The target is a VRR-NUC domain-containing protein: MKSEHQIQSEIMLAVSQAGNKIFRSNVGKVQMIDGRWFDTGLPKGHADLYGFRPDGQVFYIEVKSETGRVRPDQINFLETMRKNGALAGIARSVEDAMEIINGKAHES

The starting binder is a nanobody, numbered sequentially along its chain: QVQLVESGGGMVQPGGSLRLSCAASGFTFGNTDMSWVRRAPGKGPEWVSTILGGSGATSYADSVKGRFTISRDNAKNTLYLQMNSLKPEDTALYYCATDVIENGFLQFHWGQGTQVTVSS

Backbone model:
């Protein structure tokens, strides 16, 4: 069974080959070499993937495995992005992700 | 400049074997997780296998377990995929892929791909 990270890799290849820019997000805190904690500044619930189309349209994609549950903070993040003009949704497959980027809402 | 160049594809009969290579440059290869992803004609990408940079732990899609082996040679900056017992459904363009930190962002990179065709 594929992990969310593996599904992310499939989505990233398809989306990149379709001419878009797409990135993985880093959320939370990481420990620096000197022992201090660095907060990435992204909110909990930030989508796993984000980017933009060639026309500049921003998108956010929360990736879930077949059985993965969507957390309330993730739902809140996606709703906030949609209210502010981004494309945003949940993807469990490449097909789901491409539908989001094409302007179709996806929830699963 | 990050470059990933796949090679070693070709035409082979069912049951045959091929070994793919991915020559990497422009980044620190040895600590970077590397993956193979394939795209069959008319289909979306399918993840095949990953090898972690640190531990060297490997993972495989269910469709290839027991037939494919991912490996790397950090001294040569080269990723490999040994493919045995090939089936027609393995026909695809095979890409190596990785994330590289550039200006504080993980950026996804993939090569041009190498074609594997399995036909009787």
């Amino acid at each position: 069974m594929k992990s969310e990270h593996q599904i992310q890799s499939e989505i990233m290849l398809a989306v990149s080959q379709a001419g878009n820019k797409i990135f993985r997000s880093n959320v939370g805190k990481v420990q620096m070499i000197d022992g201090r904690w660095f907060d990435t500044g992204l909110p909990k619930g930030h989508a796993d993937l984000y980017g933009f189309r060639p026309d500049g349209q921003v998108f956010y994609i929360e990736v879930k495995s077949e059985t993965g549950r969507v957390r309330p903070d993730q739902i809140n993040f996606l709703e906030t992005m949609r209210k502010n003009g981004a494309l945003a949704g949940i993807a469990r497959s490449v097909e789901d992700a491409m539908e989001i980027i094409n302007g179709k809402a996806h929830e699963s | 400049q990050v470059q990933l160049v796949e090679s070693g594809g070709g035409m082979v009969q069912p049951g045959g074997s091929l070994r793919l290579s991915c020559a990497a440059s422009g980044f620190t290869f040895g600590n970077t997780d590397m993956s193979w992803v394939r795209r069959a004609p008319g289909k979306g990408p399918e993840w095949v296998s990953t090898i972690l940079g640190g531990s060297g732990a490997t993972s495989y899609a269910d469709s290839v377990k027991g037939r494919f082996t991912i490996s790397r040679d950090n001294a040569k900056n080269t990723l490999y995929l040994q493919m045995n017992s090939l089936k027609p459904e393995d026909t695809a363009l095979y890409y190596c892929a990785t994330d590289v930190i550039e200006n504080g962002f993980l950026q996804f990179h993939w090569g041009q791909g190498t074609q594997v065709t399995v036909s009787s």

All structures and effects on binding described here are computed predictions, not measurements.

## Variant 1: D99R and F108R

The prediction for D99R with F108R is that binding falls sharply. In the starting binder's CDR3 loop, D99 forms a salt bridge with target R24, and F108 rests against M12 and L13 on a target helix. The variant cannot be placed reliably on the target. Plausibly, one arginine repels target R24 while the other brings charge into a greasy patch. The starting design remains the incumbent.

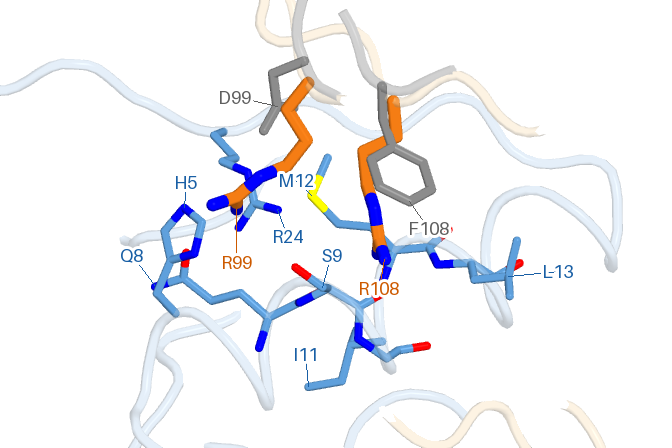
D99R and F108R laid onto the earlier pose near target M12, L13 and R24, with old side chains gray, new ones orange and target residues blue. Only one of the repeated predictions is pictured each time, with dashes for its possible hydrogen bonds; the description keeps to bonds found in a majority of the models.

## Variant 2: Q107D

With Q107D present, predicted binding is enhanced. Binder Q107 lies against F23 on a target strand. Aspartate keeps that contact and adds a salt bridge to target K21, the likely source of the gain. Elsewhere, binder F105 now meets target F23, while target S16 gains contact with binder F108 and a hydrogen bond to binder W110. This variant becomes the incumbent.

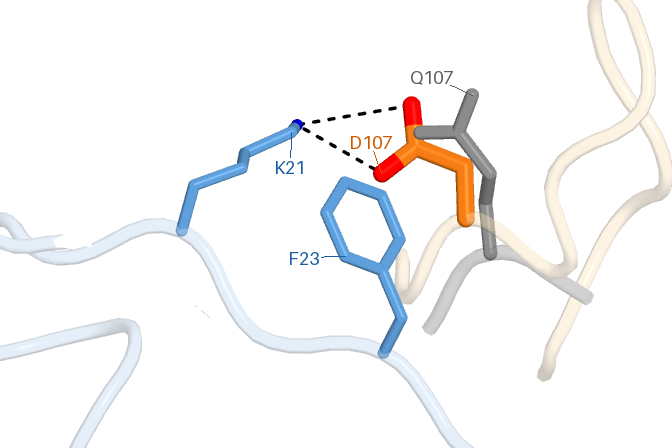
Q107D beside target K21 and F23.

## Variant 3: L106M

Given L106M, affinity is expected to stay put. Leucine at this CDR3 position only grazes target F23, R24 and N26, and methionine does the same, so there is probably little to gain or lose. The incumbent stands.

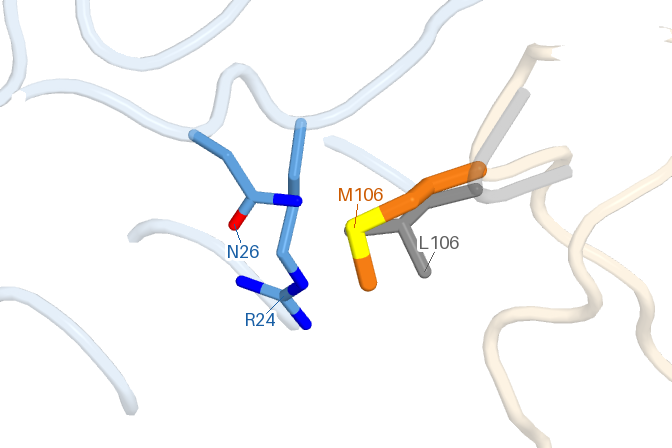
L106M near target R24 and N26.

## Variant 4: L106N, D107V and F108W

Once L106N, D107V and F108W are made, binding is expected to decrease relative to the incumbent. Binder N106 gains a hydrogen bond to the backbone of target R24, but V107 cannot pair with target K21. Binder W108 keeps target M12 while trading L13 and S16 for S9, and binder W110 loses its hydrogen bond to target S16. The losses seem to outweigh the gain, and none of the mutations is kept.

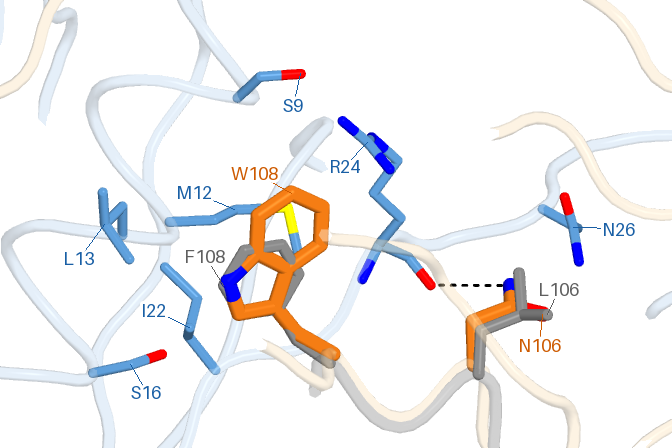
F108W and L106N with target S9, M12, L13, S16 and R24.

## Variant 5: L106Y

The binder with L106Y is predicted to match the incumbent. Tyrosine settles against N26 in a target loop, which leucine only brushes, but the added contact brings no evident benefit. L106 stays.

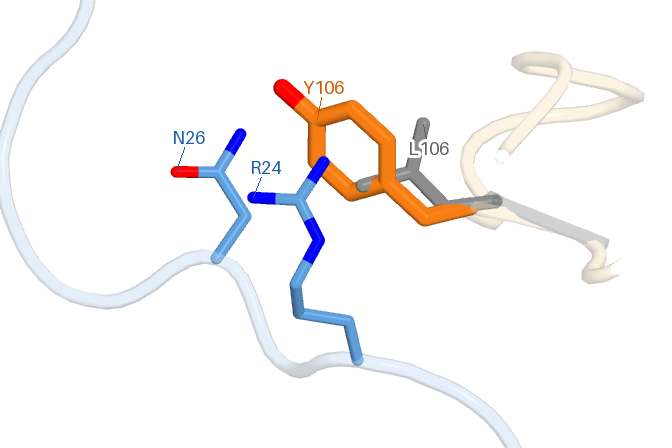
L106Y near target R24 and N26.

## Variant 6: D99A, F105W and D107I

The call for D99A, F105W and D107I is that predicted binding is far down. Alanine and isoleucine remove the charges that pair with target R24 and K21, while tryptophan enlarges the CDR3 ring that meets target F23. No dependable bound structure emerges. The missing salt bridges are a reasonable suspect, though the mutations cannot be judged separately.

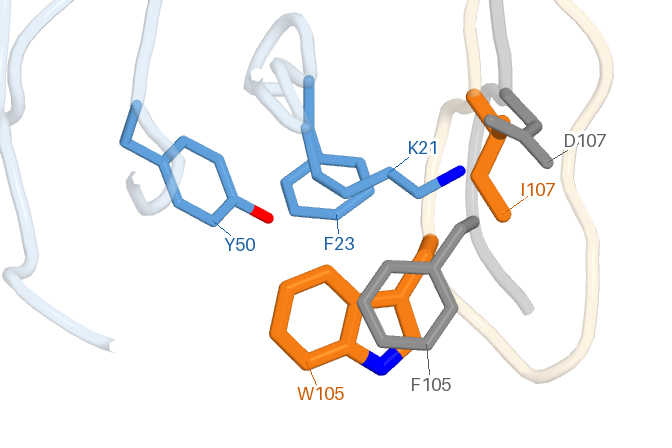
F105W and D107I with target K21, F23 and Y50.

## Variant 7: F108W

In the presence of F108W alone, modelled binding is greatly diminished. The incumbent's phenylalanine fits against target M12, L13 and S16, whereas with tryptophan the binder's placement is uncertain. The larger ring may be awkward to seat against the helix. Variant 4 carries it with a milder loss, so its cost seems to depend on its neighbours.

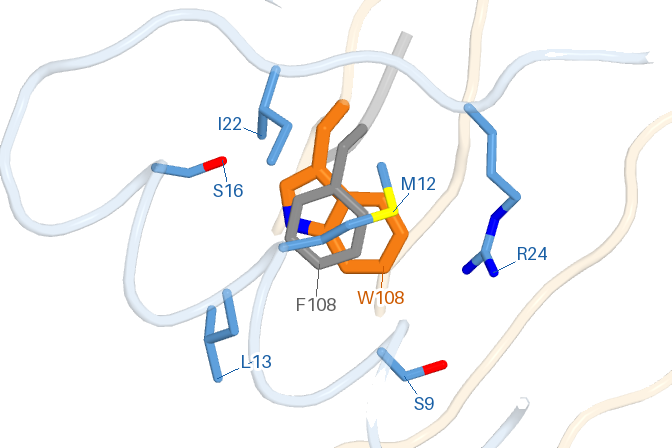
F108W near target M12, L13 and S16.

## Variant 8: D99L, F105I and D107N

With D99L, F105I and D107N, affinity is predicted to drop steeply. Binder L99 touches target M12 and R24, and binder I105 and N107 both still reach target F23. However, the salt bridges to target R24 and K21 are gone, as is the hydrogen bond from binder W110 to target S16. Neutral contact appears a poor substitute for charge pairing here.

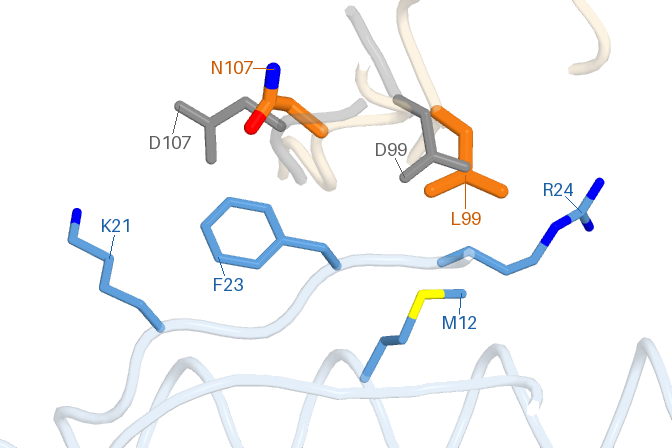
D99L and D107N with target M12, K21, F23 and R24.

## Variant 9: F108I

Once F108I is introduced, binding is expected to fall below the incumbent's. Isoleucine holds target M12 but gives up L13 and S16. Binder L106 gains a backbone hydrogen bond with target R24, yet binder D107 loses its salt bridge, and framework residues P45 and Y95 lose contact with target E10 and L13, respectively. The shorter, branched side chain may let the whole binder shift.

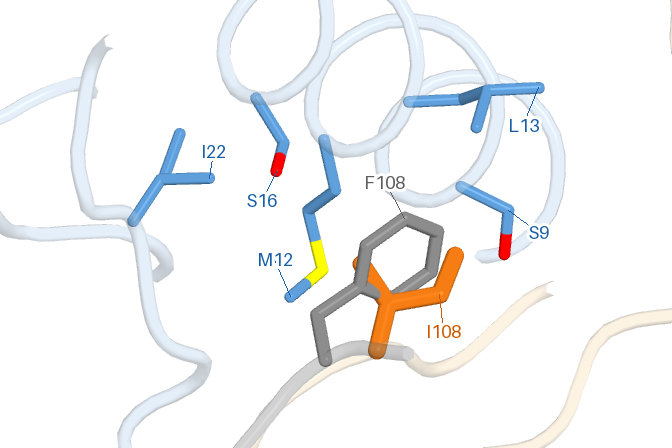
F108I near target M12, L13 and S16.

## Variant 10: D107P

The binder with D107P is predicted to underperform the incumbent. Proline still leans on target F23 but offers no charge to target K21. This mirrors variant 2 and supports a role for the salt bridge, although proline's rigid backbone could also contribute.

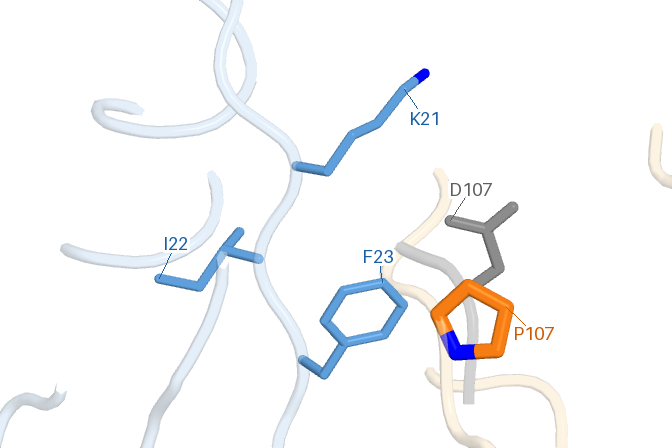
D107P beside target K21, I22 and F23.

## Variant 11: D99E and D107G

For D99E with D107G, the computed verdict is much weaker binding. Binder E99 preserves the salt bridge to target R24 and also reaches target M12. Binder G107 loses the bridge to target K21 and nearly all contact with target F23. Glycine may loosen the loop as well, but either mutation could share in the loss.

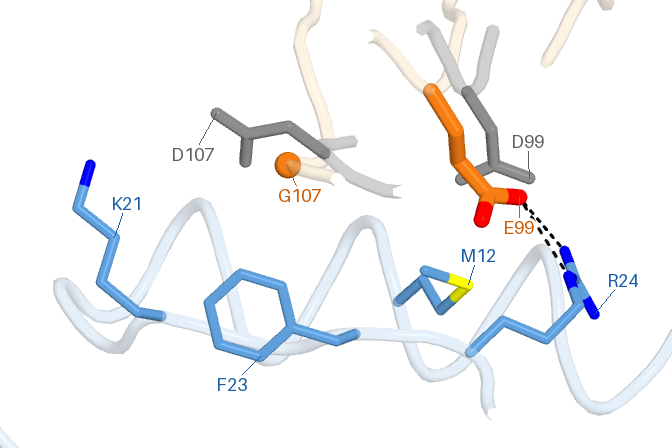
D99E and D107G with target M12, K21, F23 and R24.

## Variant 12: D99E and D107Y

With D99E and D107Y present, predicted binding is severely diminished. Binder E99 behaves as before, and Y107 keeps contact with target F23 without bridging to K21, so that ring contact is not enough. Both D99E variants fare worse than D107P, hinting that glutamate's extra length has its own cost, though D99E is never tested alone.

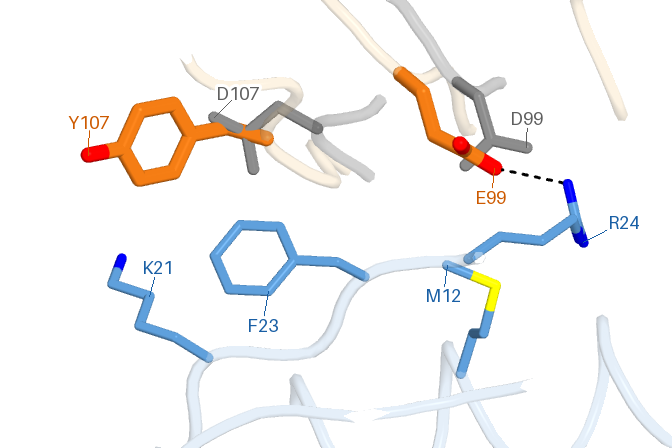
D99E and D107Y with target M12, K21, F23 and R24.

## Variant 13: F108E

Given F108E, affinity is expected to decrease drastically. A carboxylate replaces the ring that covers target M12, L13 and S16, and no trustworthy binding arrangement results. Burying a charge against methionine and leucine costs hydration with little return, which probably explains the loss.

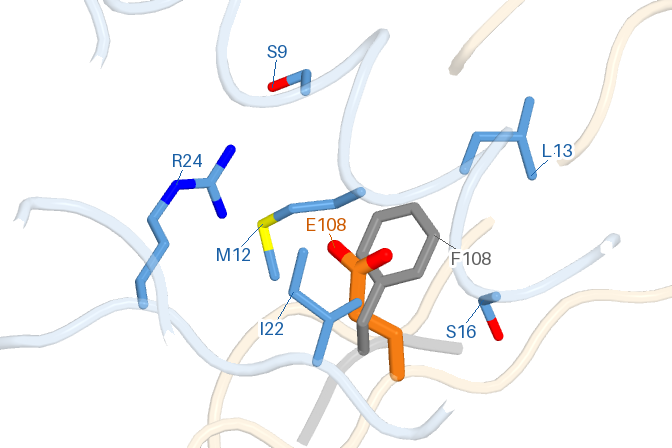
F108E near target M12, L13 and S16.

## Variant 14: N103G, D107E and F108Y

Once N103G, D107E and F108Y are combined, binding is expected to stay level with the incumbent. CDR3 position 103 makes no lasting target contact before or after. Binder E107 touches target F23 but loses the bridge to K21 despite keeping its charge. Binder Y108 retains phenylalanine's contacts with target M12, L13 and S16. The contacts do not show why the lost bridge is tolerated. The incumbent still carries only Q107D.

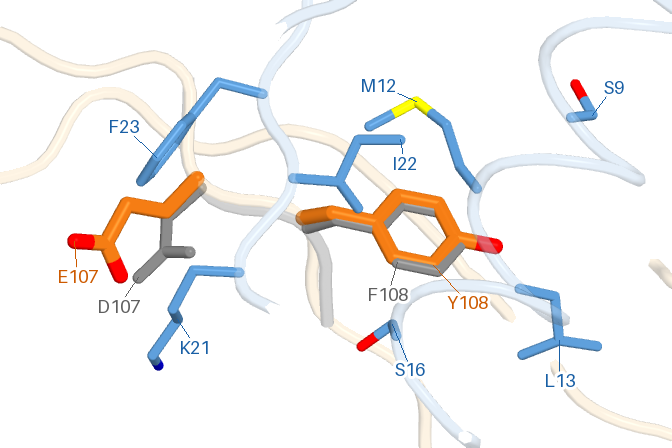
F108Y and D107E with target M12, L13, S16, K21 and F23.

## Variant 15: L52K and F108Y

The binder with L52K and F108Y is predicted to outbind the incumbent. Neither leucine nor lysine at CDR2 position 52 engages the target consistently, and binder Y108 covers target M12, L13 and S16 just as phenylalanine does. These contacts do not explain the gain, and neither mutation can take sole credit. Both join Q107D in the new incumbent.

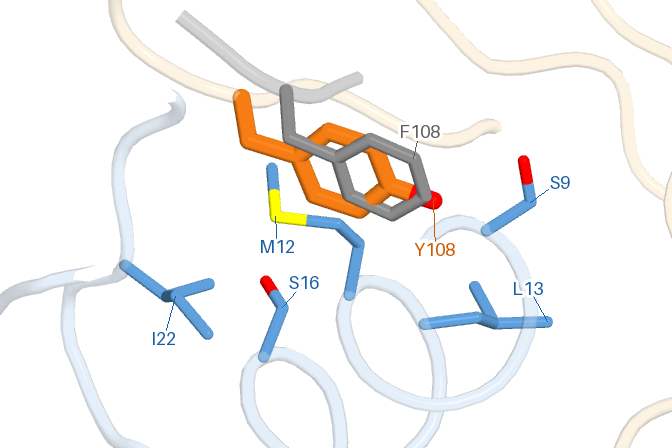
F108Y near target M12, L13 and S16.

## Variant 16: F105R, D107F and Y108H

The prediction for F105R, D107F and Y108H is that binding is far down. Arginine replaces a hydrophobic partner of target F23, phenylalanine removes the charge facing target K21, and histidine offers target M12 and L13 a smaller, more polar ring. Any of these could hurt, but the complex is too uncertain to tell which does. The incumbent stands.

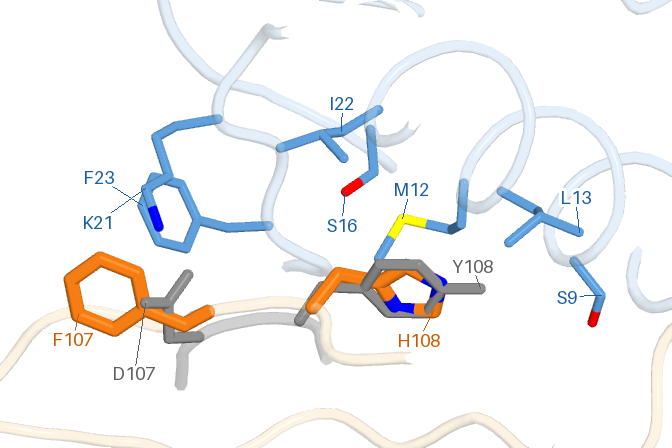
Y108H and D107F laid onto the earlier pose near target M12, L13, K21 and F23.

## Variant 17: G54S, I101L and F105M

In the presence of G54S, I101L and F105M, modelled binding is enhanced. CDR2 position 54 remains without a stable target contact. In CDR3, L101 now just reaches target N26, and M105 takes over the contact with target F23. Binder D99, L106 and D107 also settle against target R24, N26 and F23, respectively. The loop may be seated more snugly, though no single mutation can be credited. All three are kept.

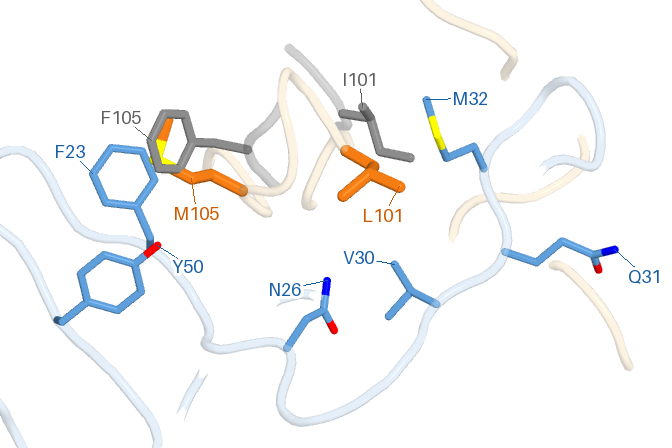
F105M and I101L near target F23 and N26, with the old binder laid onto the new pose.

## The resulting design

The best design overall carries L52K, G54S, I101L, F105M, Q107D and F108Y, and is predicted to bind far better than the start: QVQLVESGGGMVQPGGSLRLSCAASGFTFGNTDMSWVRRAPGKGPEWVSTIKGSSGATSYADSVKGRFTISRDNAKNTLYLQMNSLKPEDTALYYCATDVLENGMLDYHWGQGTQVTVSS

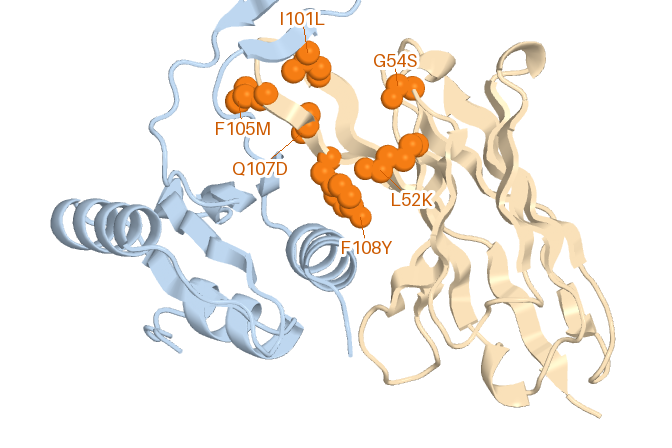
The whole final complex, with the target pale blue, the binder pale orange and side chains that differ from the start as orange spheres.

The predictions favor a binder that covers the target helix and pairs acids with the basic residues on the nearby strand. The framework, never varied here, supplies much of the helix contact. Binder V37, P45, Y95 and W110 surround target L13, and binder W47 lies along target H5, Q6, S9 and E10. Binder R39 and Y95 hydrogen-bond to target Q17, and binder W110 to target S16.

In CDR3, the favored pattern is aspartate at 99 and 107, facing target R24 and K21, and phenylalanine or tyrosine at 108, against target M12, L13 and S16. Glutamate at 107 is tolerated in one combination. Binder position 105 does well with methionine or phenylalanine beside target F23, while 106 accepts leucine, methionine or tyrosine. The predictions argue against neutral residues at 107 and against charged, branched or oversized side chains at 108. They also favor leaving D99 alone, since every variant that replaces it, always alongside other mutations, fares far worse.